A nanobody against ribosomal protein bS16, change by change

An asparagine at the end of a helix was the most distinctive residue of this site, with several binder side chains and backbone groups gathered around it. It belonged to the target, small ribosomal subunit protein bS16, and the binder was a nanobody. Every structure and every shift in binding here was computed, and nothing was measured at the bench.

The target sequence: MVVIRLARHGRKNFPFYKIVVSDSRFSVKKRFIERIGFFNPFSLVKEKKFNINIDRFQYWINKGAKPSDRTRNLISKFNSIDT

The starting nanobody, numbered sequentially along its chain: EVQLQASGGGLVQAGGSLRLSCAASGRTSSIKAMAWFRQAPGKEREFVTAILTRLGLTSYTDSVKGRFTISRDNAKNTVYLEMNSLKPEDTAVYYCATASSIDVLYYRPERDIDYWGQGTQVTVSS

The predicted pose of the binder on its target:
């Protein structure tokens, strides 16, 4: 099954996440199909905290990829109405 | 609590174009996505397209890709559906809808819809 999920990188107490398209049976840290964005929870700069390639996300959703719960929650958080 | 007003339907010949609009009013702060569904005579209502309100991510059913474009007015809670290269099989009542979940973009189930508009008829003659 193809999924869109967070792949943890960075140091033990300072994670950095890649948003990746991968097969759910493999470790995302070792193998993925495509990187389409990032989430850096420790960035002090709002523009460097989260990014997703909208065109590539849409492409993979159209191909039947499933976003993980963490990915869904992240996208929902940054999809606020009033800004 | 949310009211949806759709407009822009009508009769058009195959190959023609129409633009639908849908304005949301009332308590709109929970809206995370807006969508278009359609129901052809004798068929179940089906997903057509959706857009996330801030991120602008879109999703389309396969039969309308490249012909239909959803867009949103960032200053208003209004979505538009540009329909080009219309075919007789596009004939349906088109419903705009709102969701408080982004899941409509990829799971597309009607159970995620919070509010429905009244529908507007689109008829494509050959």

That asparagine, Asn79, met the binder's Lys32 from CDR1 and Leu52, Arg54 and Leu55 from CDR2. Elsewhere, CDR3 lay against the target's Ile61, Lys66, Pro67, Arg72, Ile75 and Ser76. Each mutant was built on the best design so far, the incumbent, and compared with it. All changes were in the binder.

Engineered into the starting design, L55W, D103G and Y106P loosened predicted binding. Leu55 had rested on the target's Phe78 and Asn79, Asp103 had formed a salt bridge with its Arg72, and Tyr106 had covered its Ile61, Pro67 and Arg72. The mutant gave no reliable pose, so the added bulk, lost charge and stiffened backbone were all suspects.

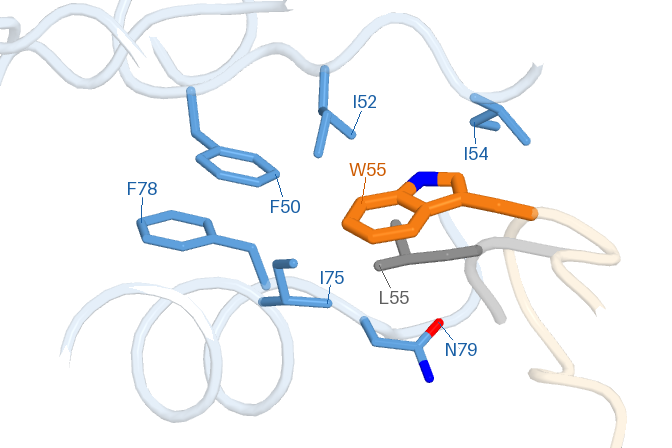
L55W near the target's Phe50, Phe78 and Asn79, with the old side chain gray, the new one orange and target residues blue. Only one of the repeated predictions is pictured each time, with dashes for its possible hydrogen bonds; the text counts only contacts that most of the models share.

Against the incumbent, S29F, D103E and Y107F likely tied on binding. Glu103 kept the salt bridge to the target's Arg72, suggesting that a longer acid could serve. The ring at binder position 107 moved from the target's Lys66 to Arg72, while Phe29 in CDR1 only grazed its Ile81. The incumbent stayed.

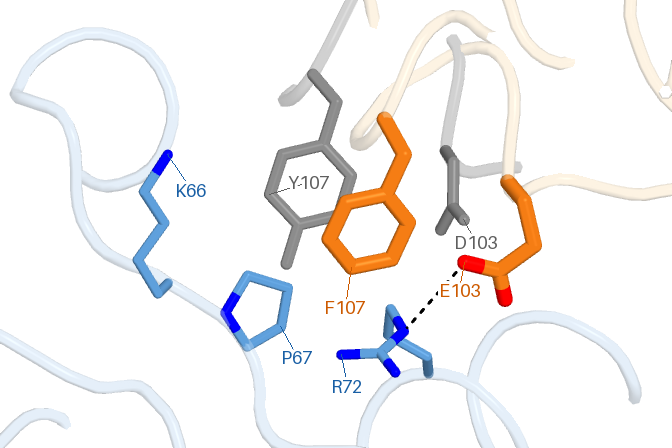
Y107F and D103E with the target's Lys66, Pro67 and Arg72.

The mutant with L55T and R108T showed reduced binding in the prediction. Arg108 in CDR3 had held no steady contact, whereas Leu55 had lain on the target's Phe78. Shorter, more polar threonine may have filled that spot poorly, but there was no dependable pose to inspect.

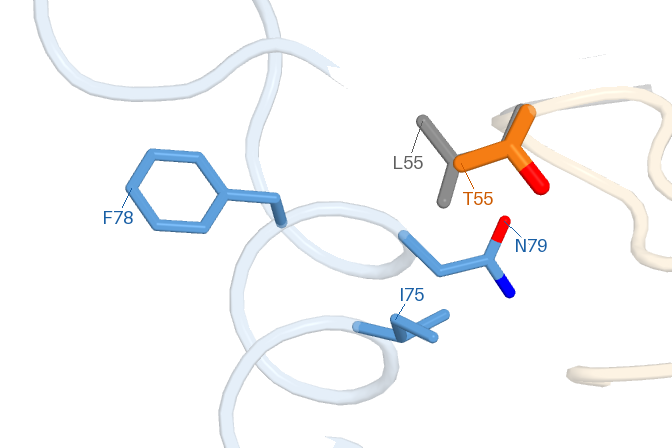
L55T with the target's Ile75, Phe78 and Asn79.

Introducing S59Q and Y106K left predicted binding about intact. Gln59 in CDR2 brushed the target's Ile61, much as serine had brushed Asn62. Lys106 gave up the tyrosine's packing, while the binder's Lys32 picked up the target's Ser80. The ring thus seemed dispensable in this setting, though neither change was kept.

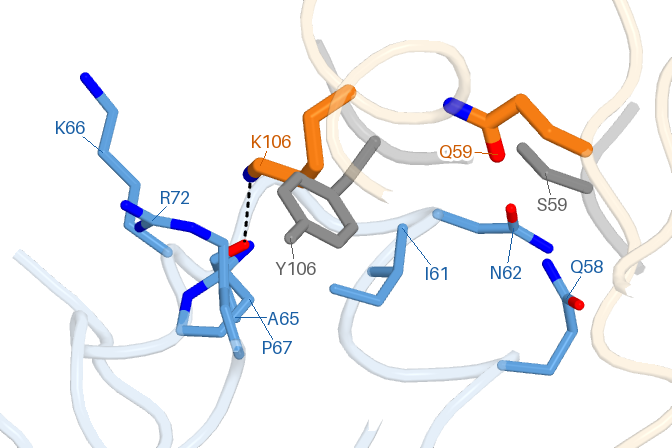
Y106K and S59Q with the target's Ile61, Asn62, Pro67 and Arg72.

There was reason to expect that K32Q made binding stronger. Lys32 had offered only a backbone hydrogen bond to the target's Asn79. Glutamine kept it and added hydrogen bonds to the target's Ser76, Asn79 and Ser80. An amide both donates and accepts, which probably suited this polar helix end better than lysine's charged tip. This mutant became the incumbent.

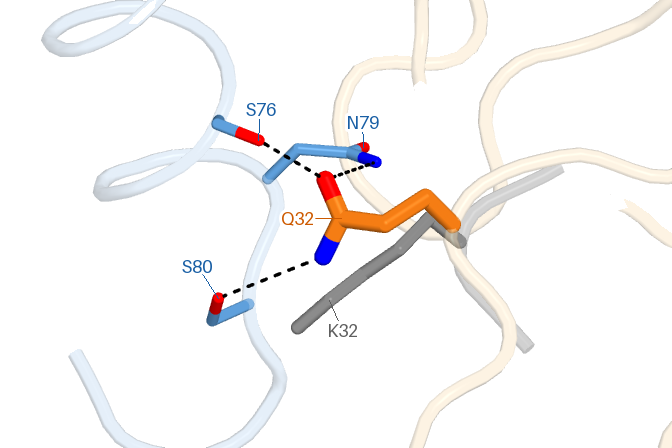
K32Q with the target's Ser76, Asn79 and Ser80.

The computed verdict on L55Y with L57F was destabilizing for binding. Tyr55 kept the leucine's contacts and reached the target's Phe50. The new ring at binder position 57 stayed on the target's Phe57 but traded its Ile61 for Ile52 and Ile54. Meanwhile the binder's Tyr106 lost a backbone hydrogen bond to the target's Lys66, so the larger rings may have nudged the nanobody out of register.

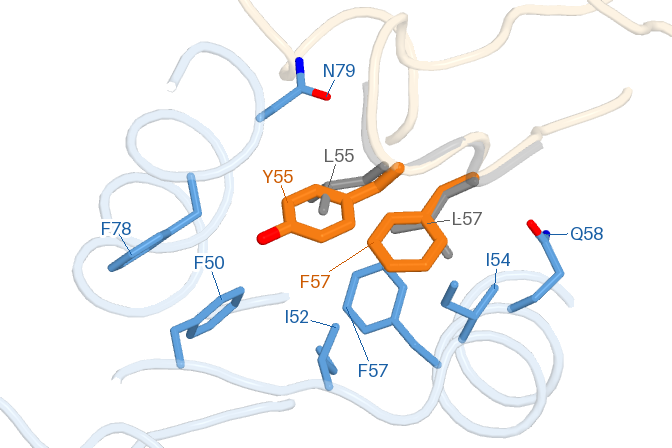
L55Y and L57F with the target's Phe50, Ile54, Phe57 and Phe78.

Built into the incumbent, L55M, L57I and L105Y weakened modelled binding. Met55 left the target's Phe78 for Phe50 and Ile75, Ile57 left its Ile61 for Ile54, and Tyr105 in CDR3 settled on its Phe57 and Ile61. The binder's Leu52 slipped off Asn79, and the bond to the target's Lys66 went again. New hydrophobic contacts apparently did not repay those losses.

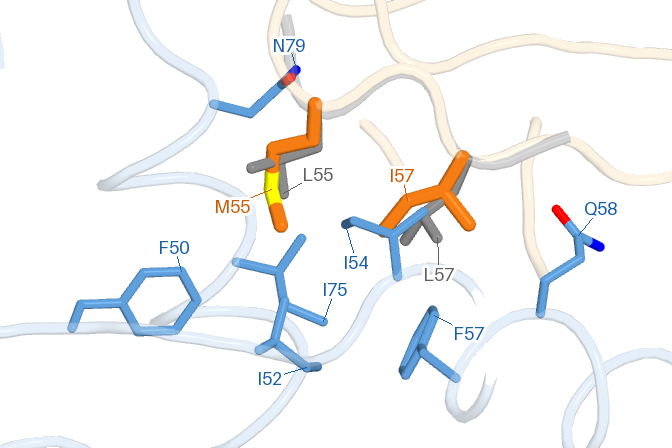
L55M and L57I with the target's Phe50, Ile54, Phe57 and Ile75.

L55S likely lost to the incumbent on binding, and by a wide margin. No trustworthy pose emerged. Because this change came alone, it pointed squarely at Leu55: a small hydroxyl side chain presumably could not replace a hydrocarbon lying against the target's Phe78 and Asn79.

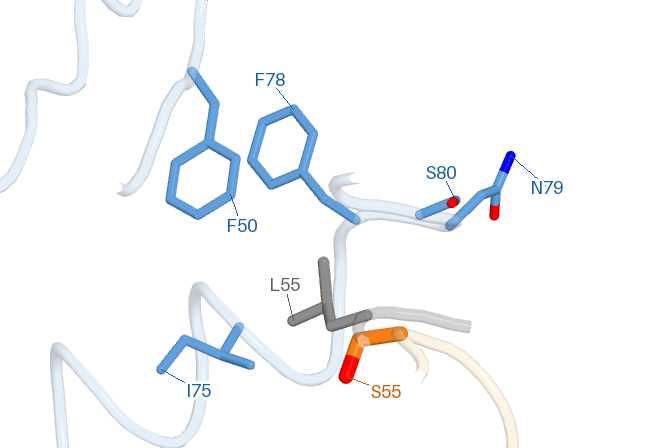
L55S with the target's Phe50, Phe78 and Asn79.

The mutant carrying L52R and Y107L showed sharply reduced predicted binding. Leu52 had leaned on the target's Asn79, while Tyr107 had only skimmed its Lys66 and Pro67. A long, charged arginine may have been hard to fit beside Asn79, but without a settled pose that remained a guess.

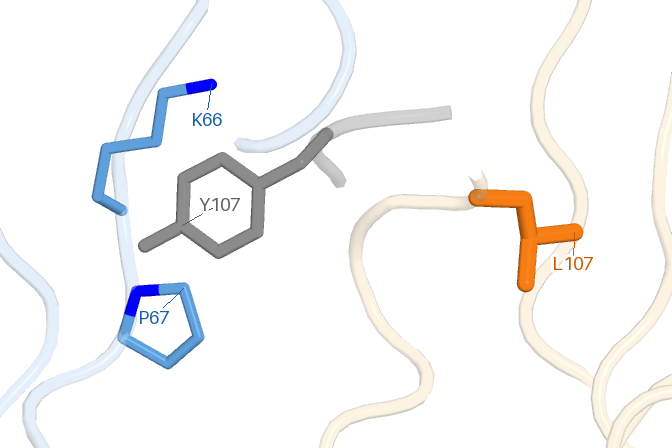
Y107L, laid onto the earlier design's pose, with the target's Lys66 and Pro67.

Introducing L52S, R54H and L55E greatly lowered computed binding. All three original residues had pressed on the target's Asn79, and the model could no longer place the nanobody with confidence. Swapping both leucines for polar residues plausibly stripped the hydrophobic cover from this part of the helix.

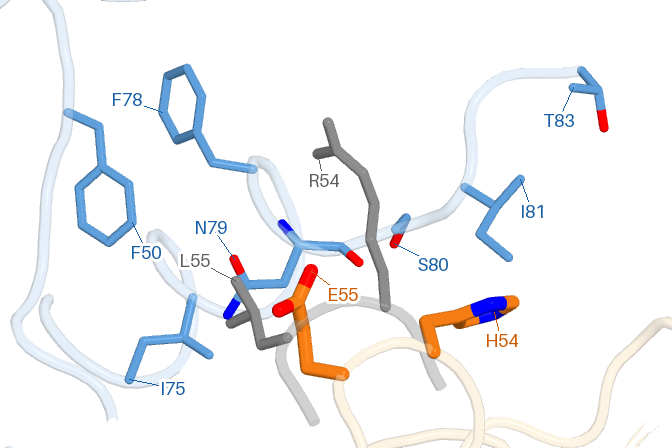
R54H and L55E with the target's Phe78, Asn79 and Ser80.

L57I with Y106F was expected to make binding stronger. Ile57 kept the leucine's contacts with the target's Phe57 and Ile61 and added its Ile54 and Gln58. Phe106 retained the tyrosine's packing on the target's Ile61 and Pro67 and the backbone bond to Lys66, so the hydroxyl seemed unnecessary. The binder's Arg54 gained a hydrogen bond to the target's Ile81 backbone, though Leu52 left Asn79. Fuller packing may have helped, but L57I had also appeared in a losing mutant, and neither change could claim the credit alone. Both were carried forward.

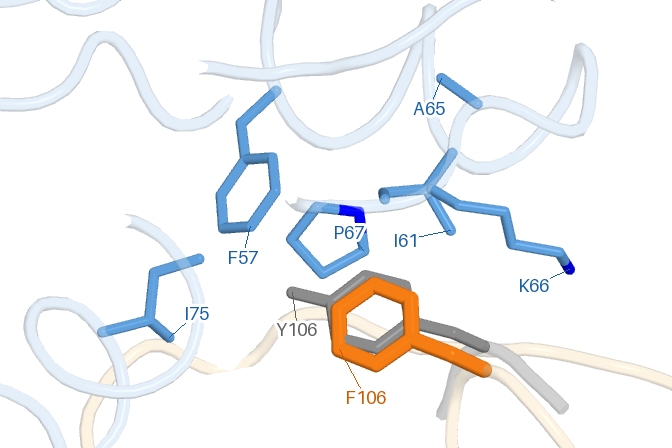
Y106F with the target's Phe57, Ile61, Lys66 and Pro67.

For S100D, P109G and E110V, the predicted verdict was stabilizing for binding. None of these CDR3 positions held a steady target contact before or after, so direct contacts did not explain it. Elsewhere, the binder's Leu52 returned to Asn79, Leu55 shifted from the target's Ile54 to Phe78, and Ile57 released its Ile61. The binder's framework Tyr60 gained a backbone hydrogen bond to the target's Asn62. Perhaps the loop settled differently. All three changes joined the incumbent.

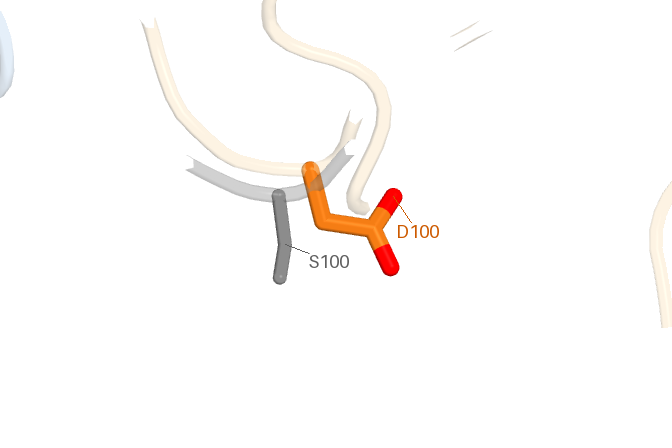
S100D, with no target residue close enough to be drawn.

Engineered into that design, L52G and F106G severely loosened predicted binding. Glycine removed both the side chain against the target's Asn79 and the ring spanning its Phe57, Ile61 and Pro67. No convincing pose remained. Since lysine had earlier been tolerated at binder position 106, the missing ring could not simply be blamed.

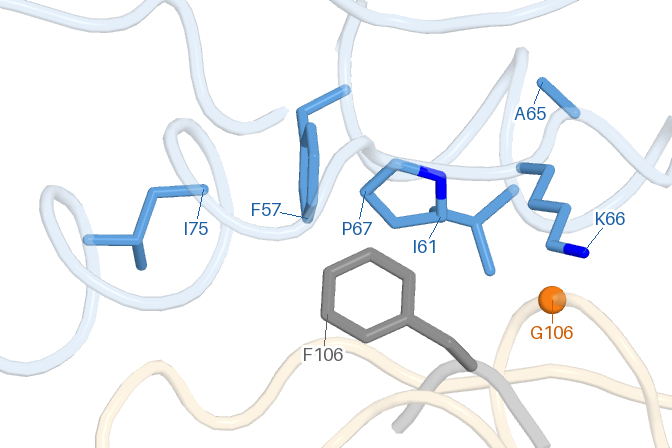
F106G with the target's Phe57, Ile61 and Pro67.

Against the incumbent, L52S, Y107R and R108S likely lost heavily on binding. Ser52 replaced packing on the target's Asn79 with a hydrogen bond. Arg107 left the target's Lys66 and came close to its Arg72, a probable repulsion, and Ser108 dropped the arginine's hydrogen bond to its Asn62. The binder's Gln32 also lost its bond to Ser76, and Leu55 came off Phe78.

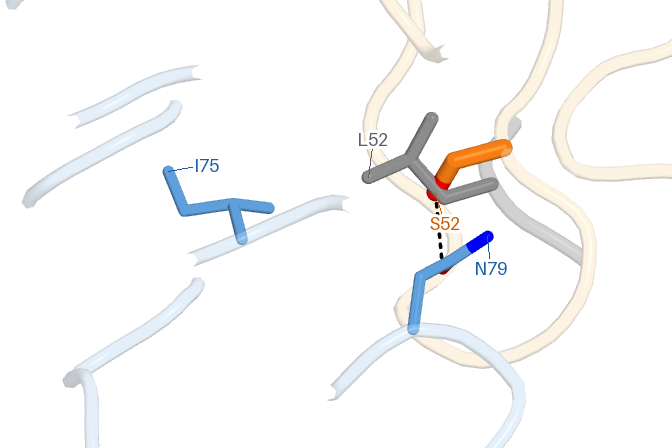
L52S with the target's Ile75 and Asn79.

The I102N mutant showed reduced binding in the model. Ile102 in CDR3 had nestled against the target's Arg72, Ile75 and Ser76. Asparagine exchanged that packing for a hydrogen bond to the Arg72 backbone, and the binder's Tyr60 and Lys65 lost hold of the target's Asn62. As a lone change, it suggested that hydrophobic fit was worth more here than a polar bond.

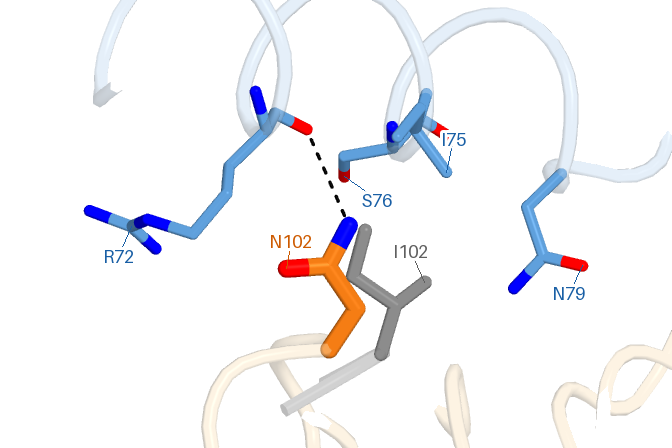
I102N with the target's Arg72, Ile75 and Ser76.

Introducing T58S and R108N lowered predicted binding. Ser58 in CDR2 kept threonine's hydrogen bonds to the target's Gln58, but Asn108 no longer reached its Asn62. That bond was the visible loss, although threonine's methyl group might also have mattered.

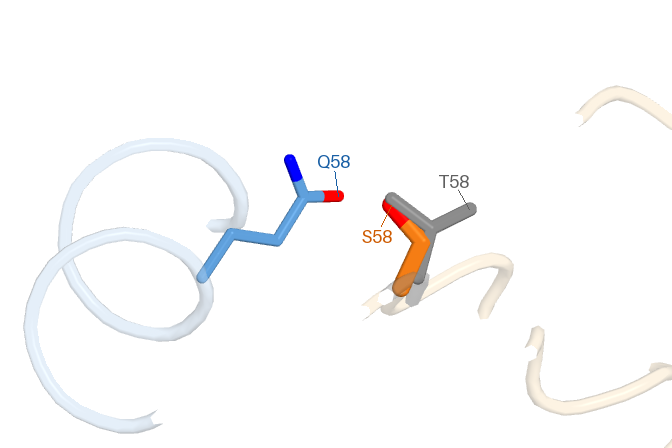
T58S with the target's Gln58.

There was reason to expect that R54L, L55S and S59N made binding much weaker. Leu54 stayed on the target's Asn79, shedding arginine's like-charge approach to Lys46 but also its bond to the Ser80 backbone. Ser55 lost the target's Phe78 and scarcely reached Asn79, Asn59 leaned on its Ile61, and the framework contacts with its Asn62 disappeared. Given its earlier showing alone, L55S could well have accounted for the drop.

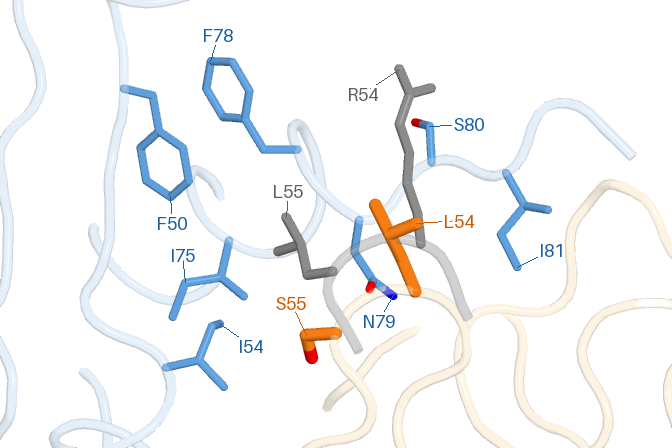
R54L and L55S with the target's Phe78, Asn79 and Ser80.

The modelled verdict on T58S, I102M and Y107F was destabilizing for binding. Ser58 held the target's Gln58 only by a backbone bond, Met102 traded its Ser76 for Phe57, and Phe107 moved from its Lys66 to Arg72. The binder's Leu52 and Leu55 came off Asn79 and Phe78 respectively. Conservative changes had seemingly added up to a shifted fit.

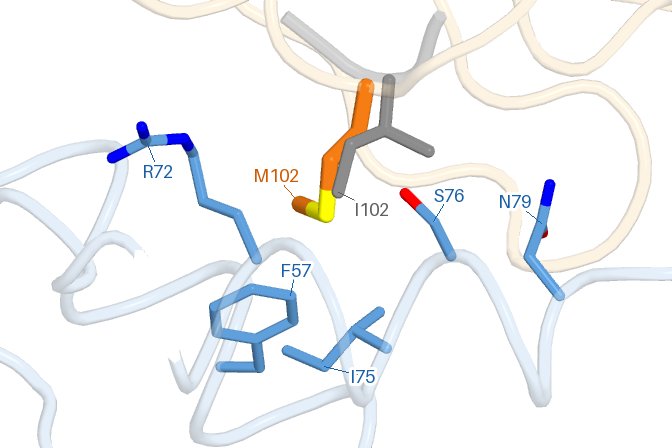
I102M with the target's Phe57, Arg72, Ile75 and Ser76.

Engineered into the incumbent, G56L roughly preserved predicted binding. Glycine and leucine alike only brushed the target's Gln58, so this CDR2 position seemed to have room for a side chain but little use for one. The change was not kept.

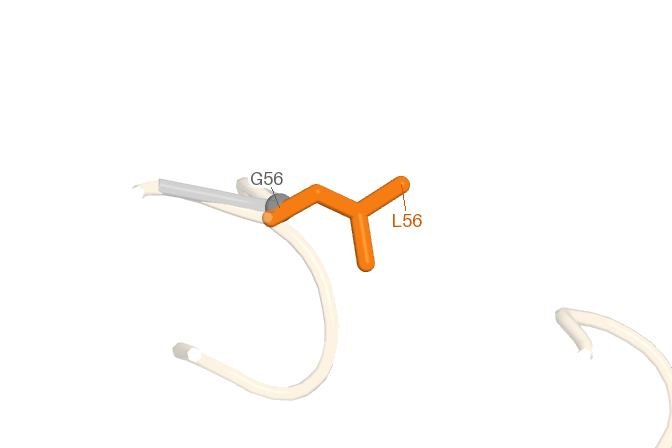
G56L, with no target residue close enough to be drawn.

The best design overall therefore carried K32Q, L57I, S100D, Y106F, P109G and E110V. It was predicted to bind far better than the start, with a modelled interface of moderate confidence.

Its sequence: EVQLQASGGGLVQAGGSLRLSCAASGRTSSIQAMAWFRQAPGKEREFVTAILTRLGITSYTDSVKGRFTISRDNAKNTVYLEMNSLKPEDTAVYYCATADSIDVLFYRGVRDIDYWGQGTQVTVSS

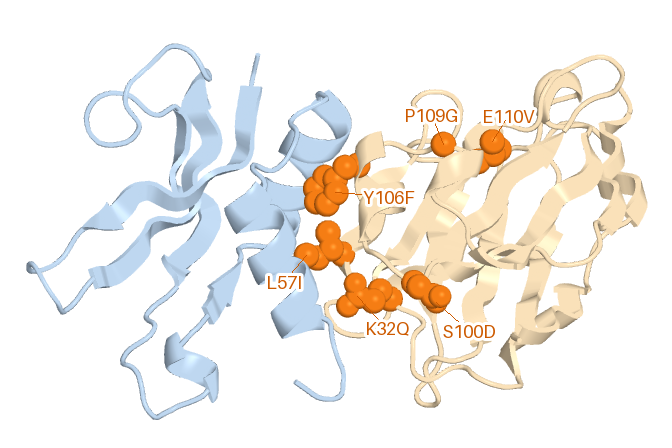
The final complex, target pale blue and binder pale orange, with side chains that differ from the start as orange spheres.

So what did this target want? Around its Asn79, the predictions favored glutamine at binder position 32, bonding to Ser76 and Ser80, and leucine at 55 against Phe78. Every mutant that replaced Leu55 or Leu52 fared worse, though only L55S was tested alone. On the target's Ile54, Phe57, Ile61 and Pro67, they favored isoleucine at binder position 57 together with phenylalanine at 106. Near the target's Arg72, they favored hydrophobic Ile102 with an acid at 103. Less certainly, they supported keeping the binder's Thr58 on the target's Gln58 and Arg108 on its Asn62, along with the noncontacting trio of Asp100, Gly109 and Val110. They argued against small or polar residues at binder positions 52 and 55, a polar one at 102 and, more tentatively, bulky rings at 55 or a positive charge facing the target's Arg72.